Editing a minibinder against a glutamate/phenylalanine/leucine/valine/L-tryptophan dehydrogenase C-terminal domain-containing protein

Target sequence: MITREITKMLFDKTVTIAIQGFGNVGSVAAKVLSDFNFKIVAVSDYYGGVYSPDGLDVNHLIEHVEKENTVSTYPKGDKISNKELLELDVDLLIPAAVESVIHSGNADEIKANVVVEAANAPITYEADKVLNERGITIVPDILANAGGVVVSYFEWVQGL

Starting binder: DLRALLIRLVYYLMQKAGLLLSLEEAKGSPHYEEIKRFLERELRKTDREIERVMREIAEEKRQ

Here is the predicted structure of the unmutated complex.
């Protein structure tokens, strides 16, 4: 109940986030993060994305996607390409859809301070080296380890 | 420092997102109630870690 007020008090500025991908992973991540007064400024899917520097209403966006099956038709904010999203000047960039979306061709253009992996191998080996050399922190994909593997393990151990 | 604590906070928030997704996926399992109890216990642990990190951030800012 105190998360939004405490987050505002703890950080002198609002932390900004861009999420590449708004399927199951991207939308749940956006929901959890938005409860902590992090500002989700951009999201995208295969068809494109939306950007609002003042922040997106994640619940409204989720409702839109339930009806329209894409974020690209969302009526608020500005349209943004996936390429433009990856290159936004944000605190956190979360690749949450496809492998190798960050690669040697664009690793030098990443402006985020922290890249949080939420997809299978979203950063190529070569790009990882470039980002590390640039002092950008990469948080590895914890989502695959925290839940999906655990559920599969229980099913296998119990003879499912 | 505050940057390291922010990264730890984000780590646990992503862990929470993963556990919530797993809870939804488990609904199709014949062992759903058992898996649910396990995941809910892990969620409570994750929430406690988030609270601890938030306190550490508050303490760090007072310095």
């Amino acid at each position: 109940m105190i998360t939004r007020e405490i987050t505002k008090m703890l950080f002198d500025k609002t932390v900004t986030i861009a999420i590449q991908g708004f399927g199951n992973v991207g939308s749940v991540a956006a929901k959890v993060l938005s409860d902590f007064n992090f500002k989700i400024v951009a999201v995208s899917d295969y068809y494109g994305g939306v950007y609002s520097p003042d922040g997106l209403d994640v619940n409204h966006l989720i409702e839109h996607v339930e009806k329209e099956n894409t974020v690209s038709t969302y009526p608020k904010g500005d349209k943004i390409s996936n390429k433009e999203l990856l290159e936004l000047d944000v605190d956190l960039l979360i690749p949450a859809a496809v492998e190798s979306v960050i690669h040697s061709g664009n690793a030098d253009e990443i402006k985020a301070n922290v890249v949080v992996e939420a997809a299978n191998a979203p950063i190529t080996y070569e790009a990882d080296k470039v980002l590390n050399e640039r002092g950008i922190t990469i948080v590895p994909d914890i989502l695959a380890n925290a839940g999906g593997v655990v559920v599969s393990y229980f099913e296998w151990v119990q003879g499912l | 420092d505050l940057r390291a604590l922010l990264i730890r906070l984000v780590y646990y928030l992503m862990q929470k997102a993963g556990l919530l997704l797993s809870l939804e996926e488990a609904k199709g399992s014949p062992h759903y109630e058992e898996i649910k109890r396990f995941l809910e216990r892990e969620l409570r642990k994750t929430d406690r870690e988030i609270e601890r990190v938030m306190r550490e951030i508050a303490e760090e800012k007072r310095q």

All structures and outcomes here come from computation, not from experiment.

What does Ile7Val/Leu9Ala/Lys61Ser do to the starting binder? Result: the mutant is predicted to be harmless, with no gain either. Val7 shifts from the target's Thr137 to Val114, Ala9 lets go of the target's Phe11 and Phe36, and Ser61 gives up a salt bridge to the target's Asp12. That bridge appears dispensable. The starting sequence remains the working design.

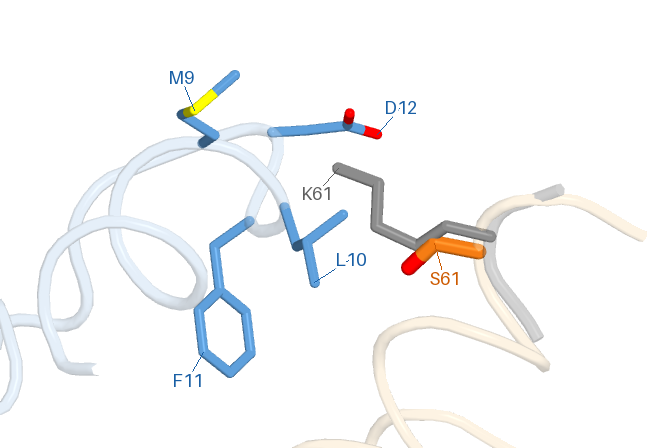
Lys61Ser near the target's Leu10 and Asp12, with the old side chain gray, the new one orange and target residues blue. Only one of the repeated predictions is pictured each time, with dashes for its possible hydrogen bonds; the text follows the consensus of the predictions, so the two can differ.

How does Arg3Leu fare on its own? Result: the modelled interaction is essentially unchanged, and Arg3 stays. Arginine hydrogen-bonds to the target's Thr137 and Asn113 backbone, whereas leucine only grazes Val114. These bonds seem to add little, perhaps because water offers equally good partners.

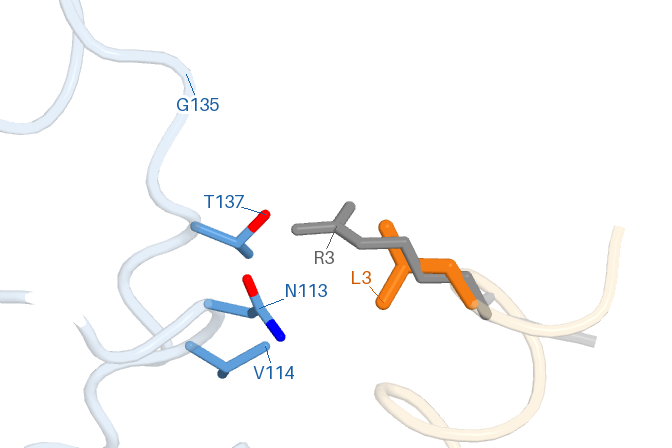
Arg3Leu beside the target's Asn113, Val114 and Thr137.

What about Leu21Glu/Ser29Ala/Lys61Leu? Result: the modelled interaction gets weaker, so the edits are dropped. The binder's Leu21 lies against the target's Asn24, Val25 and Val28, while glutamate keeps only Asn24. Neither Ala29 nor Leu61 holds a contact. Since Lys61 already looks replaceable, putting a charge beside two valines is the likelier cost.

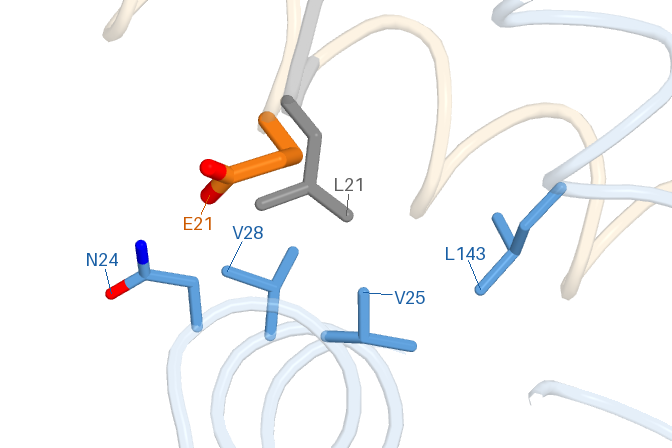
Leu21Glu with the target's Asn24, Val25 and Val28.

Where does Val10Thr/Gly18Pro/Glu34Ala lead? Result: it is predicted to be harmful and is set aside. Threonine is valine's size but polar, and it keeps the target's Leu92 while losing Val116. Pro18 reaches the target's Ala146 but may distort the binder's first helix, and Ala34 forfeits a hydrogen bond to the target's Gln158. Any of these could contribute.

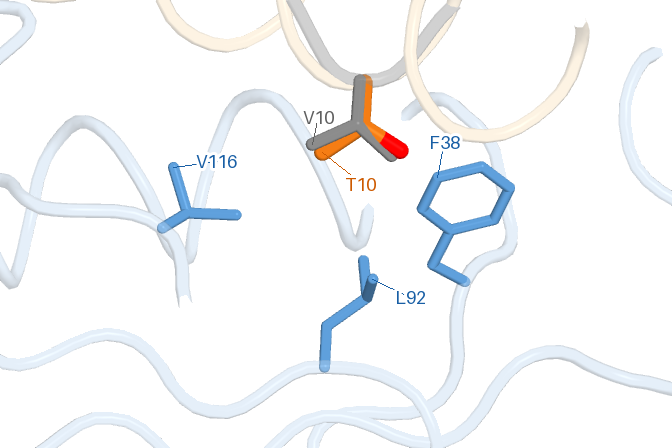
Val10Thr among the target's Phe38, Leu92 and Val116.

How does the interface take Ile7Trp/Ile57Val/Lys61Arg? Result: the modelled interaction gets much weaker, and the working design stands. Trp7 adds the target's Val139 to its Thr137 contact, Val57 loses the target's Phe11, and Arg61 turns from the target's Leu10 and Asp12 to Met9. Unedited Arg3, Leu6 and Leu21 also lose contacts, suggesting that the bulky tryptophan may unseat the first helix.

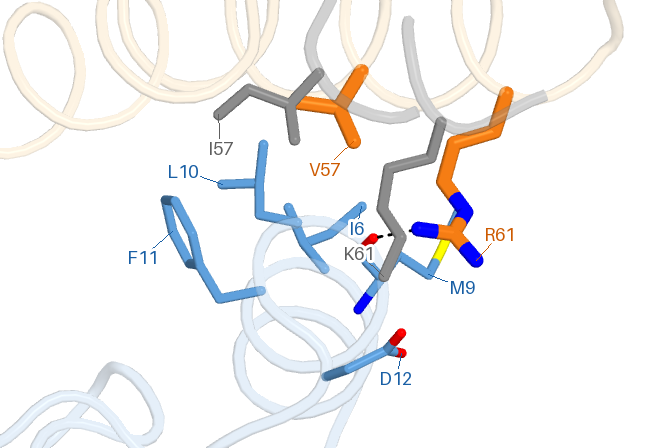
Lys61Arg and Ile57Val near the target's Met9, Leu10, Phe11 and Asp12.

What happens with Tyr11Met/Met14Ile/Lys61Ile? Result: the mutant is predicted to be harmful and is discarded. The binder's Met14 extends among the target's Ala29, Ile94, Val116 and Leu143, but the shorter, branched isoleucine reaches only Leu143. Met11 gains the target's Val139, and Ile61 keeps Leu10 without the salt bridge. The poorly filled pocket around position 14 is the most plausible cause.

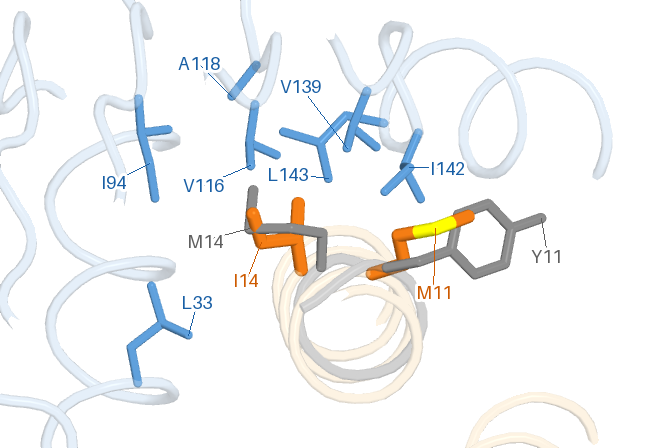
Met14Ile and Tyr11Met with the target's Ile94, Val116, Val139, Ile142 and Leu143.

What does Met54Gln do in the binder's second helix? Result: it is predicted to be harmless but no help, so methionine is retained. Glutamine, similar in length but polar, holds the target's Phe36 and loses Leu10. This position evidently tolerates some polarity.

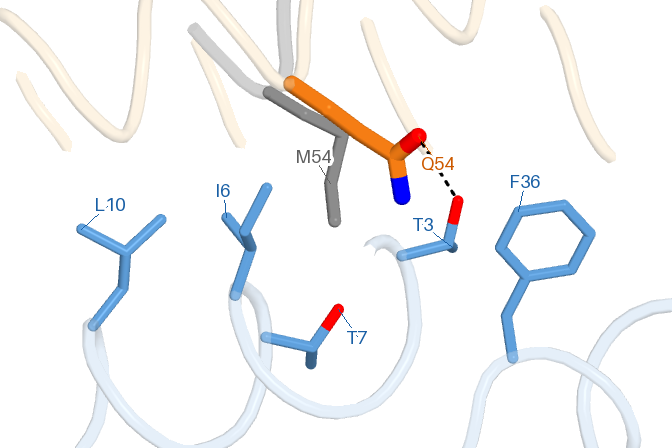
Met54Gln next to the target's Leu10 and Phe36.

And the charge reversal Glu33Arg? Result: the modelled interaction stays about level, and the edit is not kept. Neither side chain makes a lasting contact with the target, which probably explains the indifference.

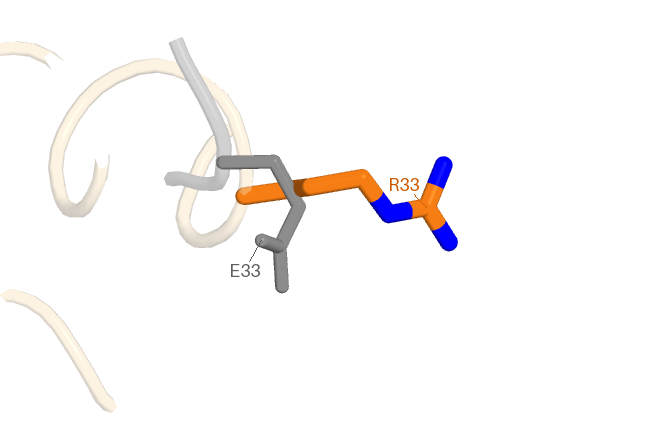
Glu33Arg, with no target residue near enough to draw.

What comes of Ser29Glu/Ala58Leu/Lys61Ile? Result: the set is predicted to be harmless, leaving the working design as it is. Leu58 gains the target's Ile6 and Met9, Ile61 keeps Leu10 but cannot pair with Asp12, and Glu29 finds no steady partner. The extra packing may offset the lost bridge, or neither may matter much.

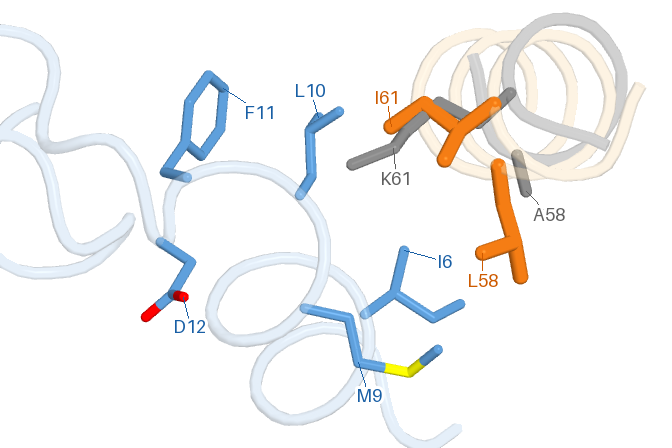
Lys61Ile and Ala58Leu by the target's Ile6, Met9, Leu10 and Asp12.

How does Arg3Phe/Val10Ile/His31Gln compare? Result: the modelled interaction gets stronger, and this mutant becomes the working design. Phe3 replaces hydrogen bonds with packing against the target's Val114 and Thr137. Ile10 brings one more carbon to the target's Leu92 and Val116, and Gln31 hydrogen-bonds to the target's Gln158, which histidine rested against. Unedited Ile7 gains the target's Val114 and Val139. Better coverage of these strands may be responsible, though no edit is isolated.

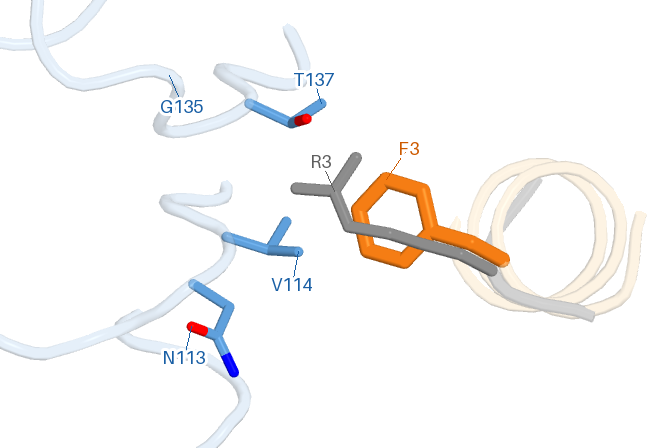
Arg3Phe beside the target's Val114 and Thr137.

What does Leu6Phe do in this new setting? Result: the edit is predicted to be helpful and is carried forward. Leucine by now touches only the target's Phe11, whereas the ring reaches Leu10, Val15 and Leu92. The binder's Ile10 also picks up the target's Phe38. This lone edit earns the credit, probably by filling a hydrophobic hollow more completely.

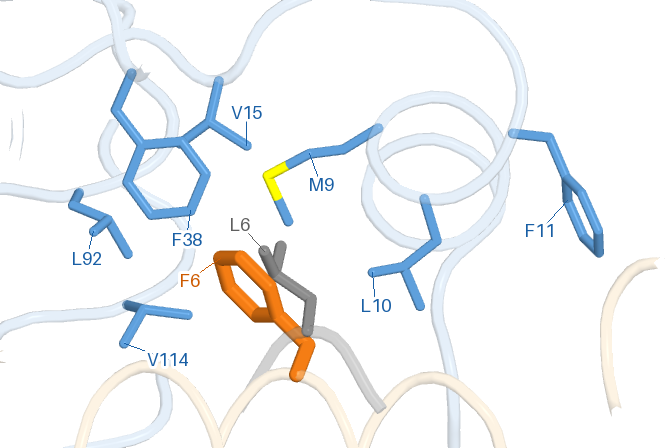
Leu6Phe among the target's Leu10, Phe11, Val15 and Leu92.

What about Leu13Phe/Leu20Phe/Gln31Glu? Result: the modelled interaction gets weaker, and the edits are dropped. Phe13 meets the same target residues as leucine: Val32, Leu33, Phe36 and Phe38. Phe20 settles on the target's Val32, and Glu31 only brushes Phe154. Meanwhile the binder's Ala17 loses Val32 and its Ile50 loses Phe36, so the rings may be crowding their neighbors.

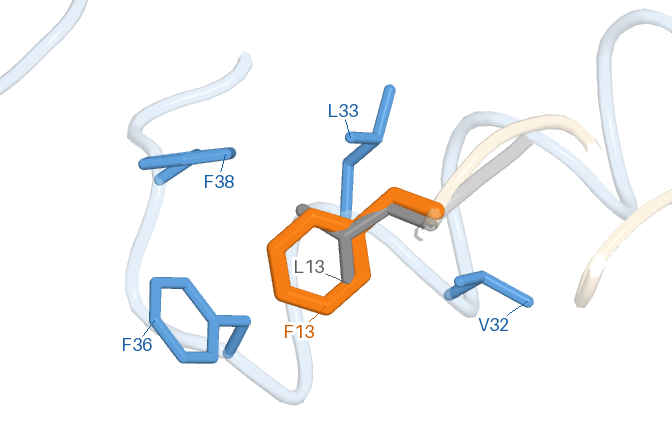
Leu13Phe against the target's Val32, Leu33, Phe36 and Phe38.

How does Leu9Tyr fare? Result: it is predicted to be harmless, without benefit, and Leu9 stays. The side chain trades the target's Phe36 for Phe38, while the binder's Lys16 picks up Phe36. With alanine also tolerated earlier, position 9 seems undemanding.

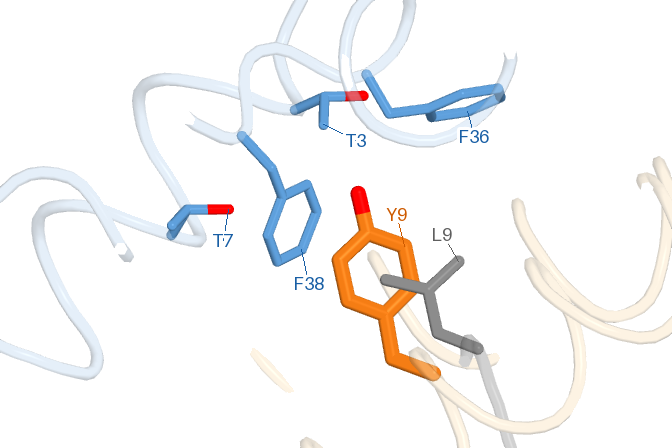
Leu9Tyr near the target's Phe36 and Phe38.

What follows from Phe3His/Tyr11Glu/Leu19Phe? Result: the combination is predicted to be helpful and becomes the working design. His3 swaps packing for a hydrogen bond to the target's Thr137, and Glu11 still lies on the target's Ile142. Phe19 rests on the target's Ala146, which leucine scarcely reached. The binder's Ala17 and Leu21 also gain the target's Leu143 and Val28, respectively. The helix may sit more snugly, but the credit cannot be divided.

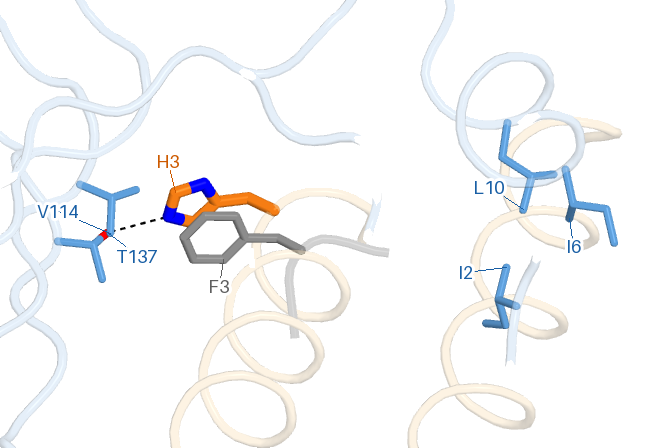
Phe3His with the target's Val114 and Thr137.

Where does Ile10Ala/Gln15Arg/Gly18Ser take the design? Result: the modelled interaction gets far weaker, so nothing is kept. Ala10 loses the target's Phe38, Leu92 and Val116, presumably leaving a cavity. Arg15, like glutamine, hardly engages. Ser18 adds hydrogen bonds to the target's backbone at Ala144 and Gly147, but these do not rescue the mutant.

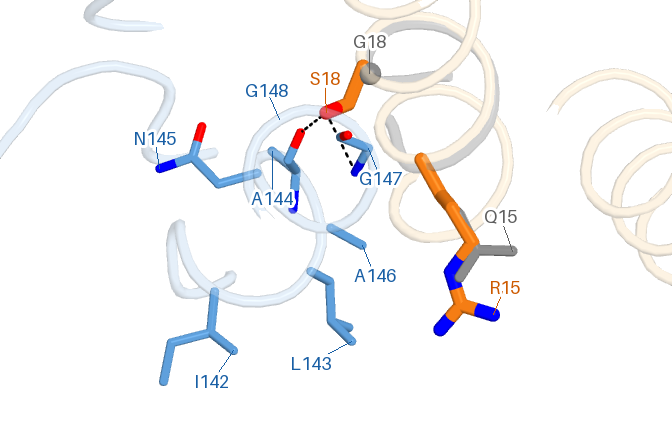
Gly18Ser and Gln15Arg near the target's Leu143, Ala144 and Gly147.

What does Phe6Met/Ala17Leu/Glu51Gln do? Result: it is predicted to be very harmful and is discarded. Met6 keeps the target's Phe11 but loses Val15 and Leu92. Leu17 exchanges the target's Val32 for Ala29, and the binder's Met14 and Lys16 lose contacts nearby, as though leucine were wedging the helices apart. Position 51 touches nothing steadily either way.

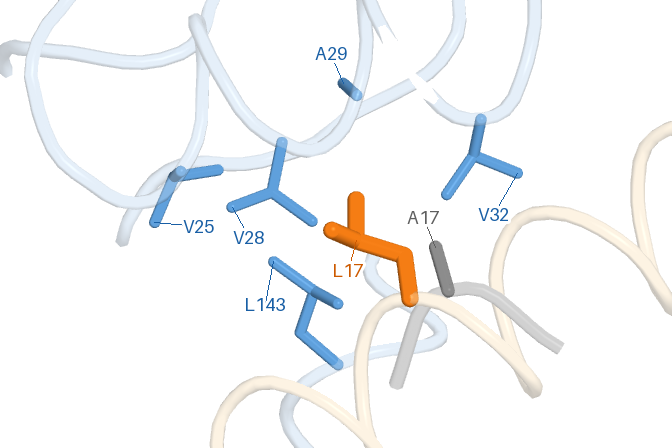
Ala17Leu among the target's Val28, Ala29, Val32 and Leu143.

And His3Gln/Phe6Leu/Gln31His? Result: the modelled interaction gets weaker, and the working design holds. Gln3 loses the hydrogen bond to the target's Thr137, and Leu6 keeps none of the ring's contacts. His31 gains a hydrogen bond to the target's Gln158, apparently too little to compensate. The outcome agrees with the earlier advantage of phenylalanine at position 6.

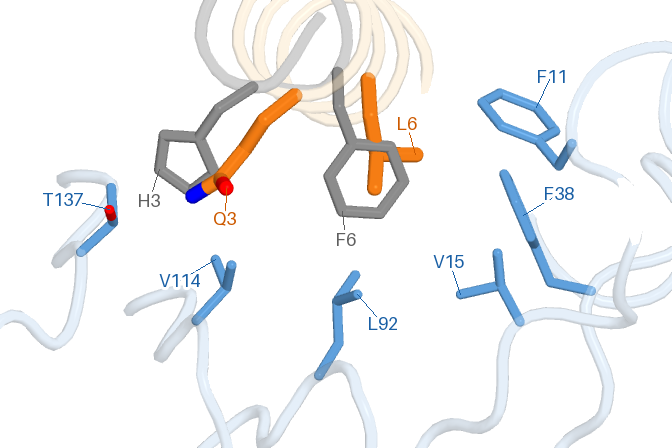
Phe6Leu and His3Gln near the target's Phe11, Val15, Leu92 and Thr137.

How does Leu13Lys/Phe19Met/Phe38Tyr turn out? Result: the mutant is predicted to be very harmful and is not adopted. Lys13 forms a salt bridge with the target's Asp35 but loses Val32 and Phe36. Met19 leaves the target's Ala146, while the binder's Tyr38 preserves contact with Val150 and Phe154. A charge in leucine's hydrophobic seat probably costs more than the bridge repays.

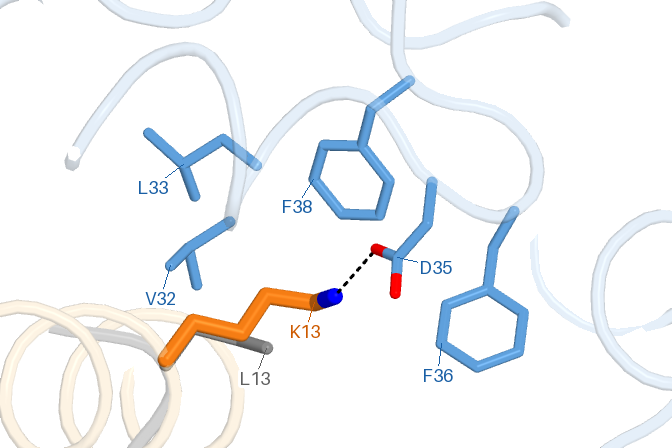
Leu13Lys with the target's Val32, Leu33, Asp35, Phe36 and Phe38.

What happens with Ile10Leu/Leu13Lys/Ile35Val? Result: the modelled interaction gets much weaker, and these edits are dropped too. Lys13 again pairs with the target's Asp35, this time losing Phe36 and Phe38. Leu10 misses the target's Val116, while Val35 still touches the target's Phe154. Two large losses sharing Lys13 cast suspicion on it, although it never appears alone.

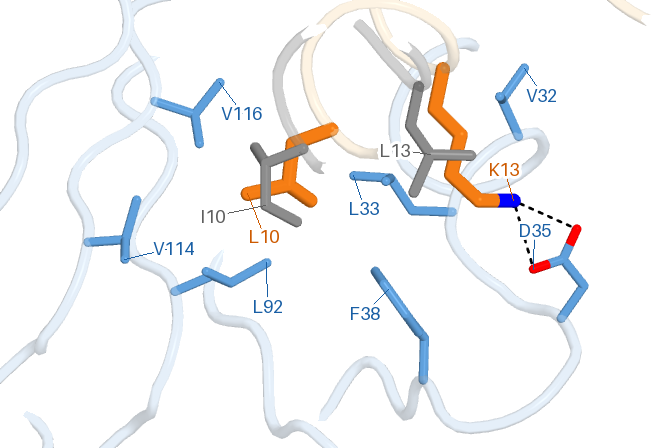
Leu13Lys and Ile10Leu near the target's Leu33, Asp35, Phe38, Leu92 and Val116.

The best design overall carries Arg3His/Leu6Phe/Val10Ile/Tyr11Glu/Leu19Phe/His31Gln. Its modelled interaction is far stronger than the starting binder's, and its interface is predicted with confidence.

Final binder: DLHALFIRLIEYLMQKAGFLLSLEEAKGSPQYEEIKRFLERELRKTDREIERVMREIAEEKRQ

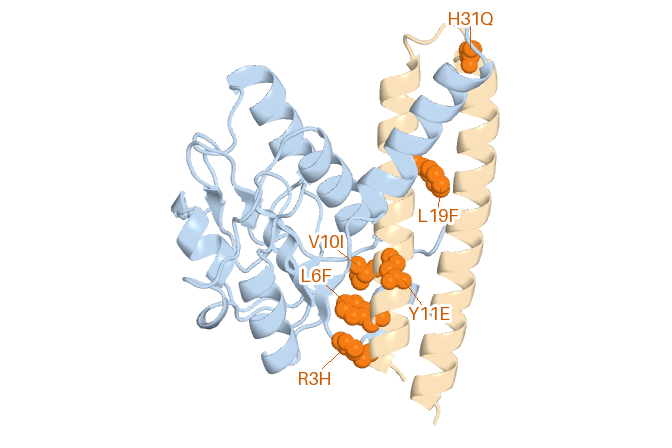
The final complex, with the target pale blue, the binder pale orange and side chains that differ from the start as orange spheres.

So what does this target want? The predictions favor a closely fitted hydrophobic face on the binder's first helix. The clearest preference is phenylalanine at position 6, against the target's Phe11, Val15 and Leu92. Evidence from grouped edits favors isoleucine at 10 reaching the target's Val116, leucine at 13 on its Val32, Leu33, Phe36 and Phe38, and a long methionine at 14. It also favors a small alanine at 17 and leucine at 21 over the target's Val25 and Val28. His3, Glu11 and Phe19 are favored as a set.

On the binder's second helix, Ile35 and Phe38 cover the target's Phe154, and Ile50 and Met54 cover its Phe36, though their importance is less well tested. Binder positions 9, 33, 54 and 61 tolerate some change. The predictions argue against charge at 13 or 21, much added bulk at 7 or 17, and side chains that fall short at 6, 10 or 14. Here, new salt bridges and hydrogen bonds are not predicted to make up for lost hydrophobic packing.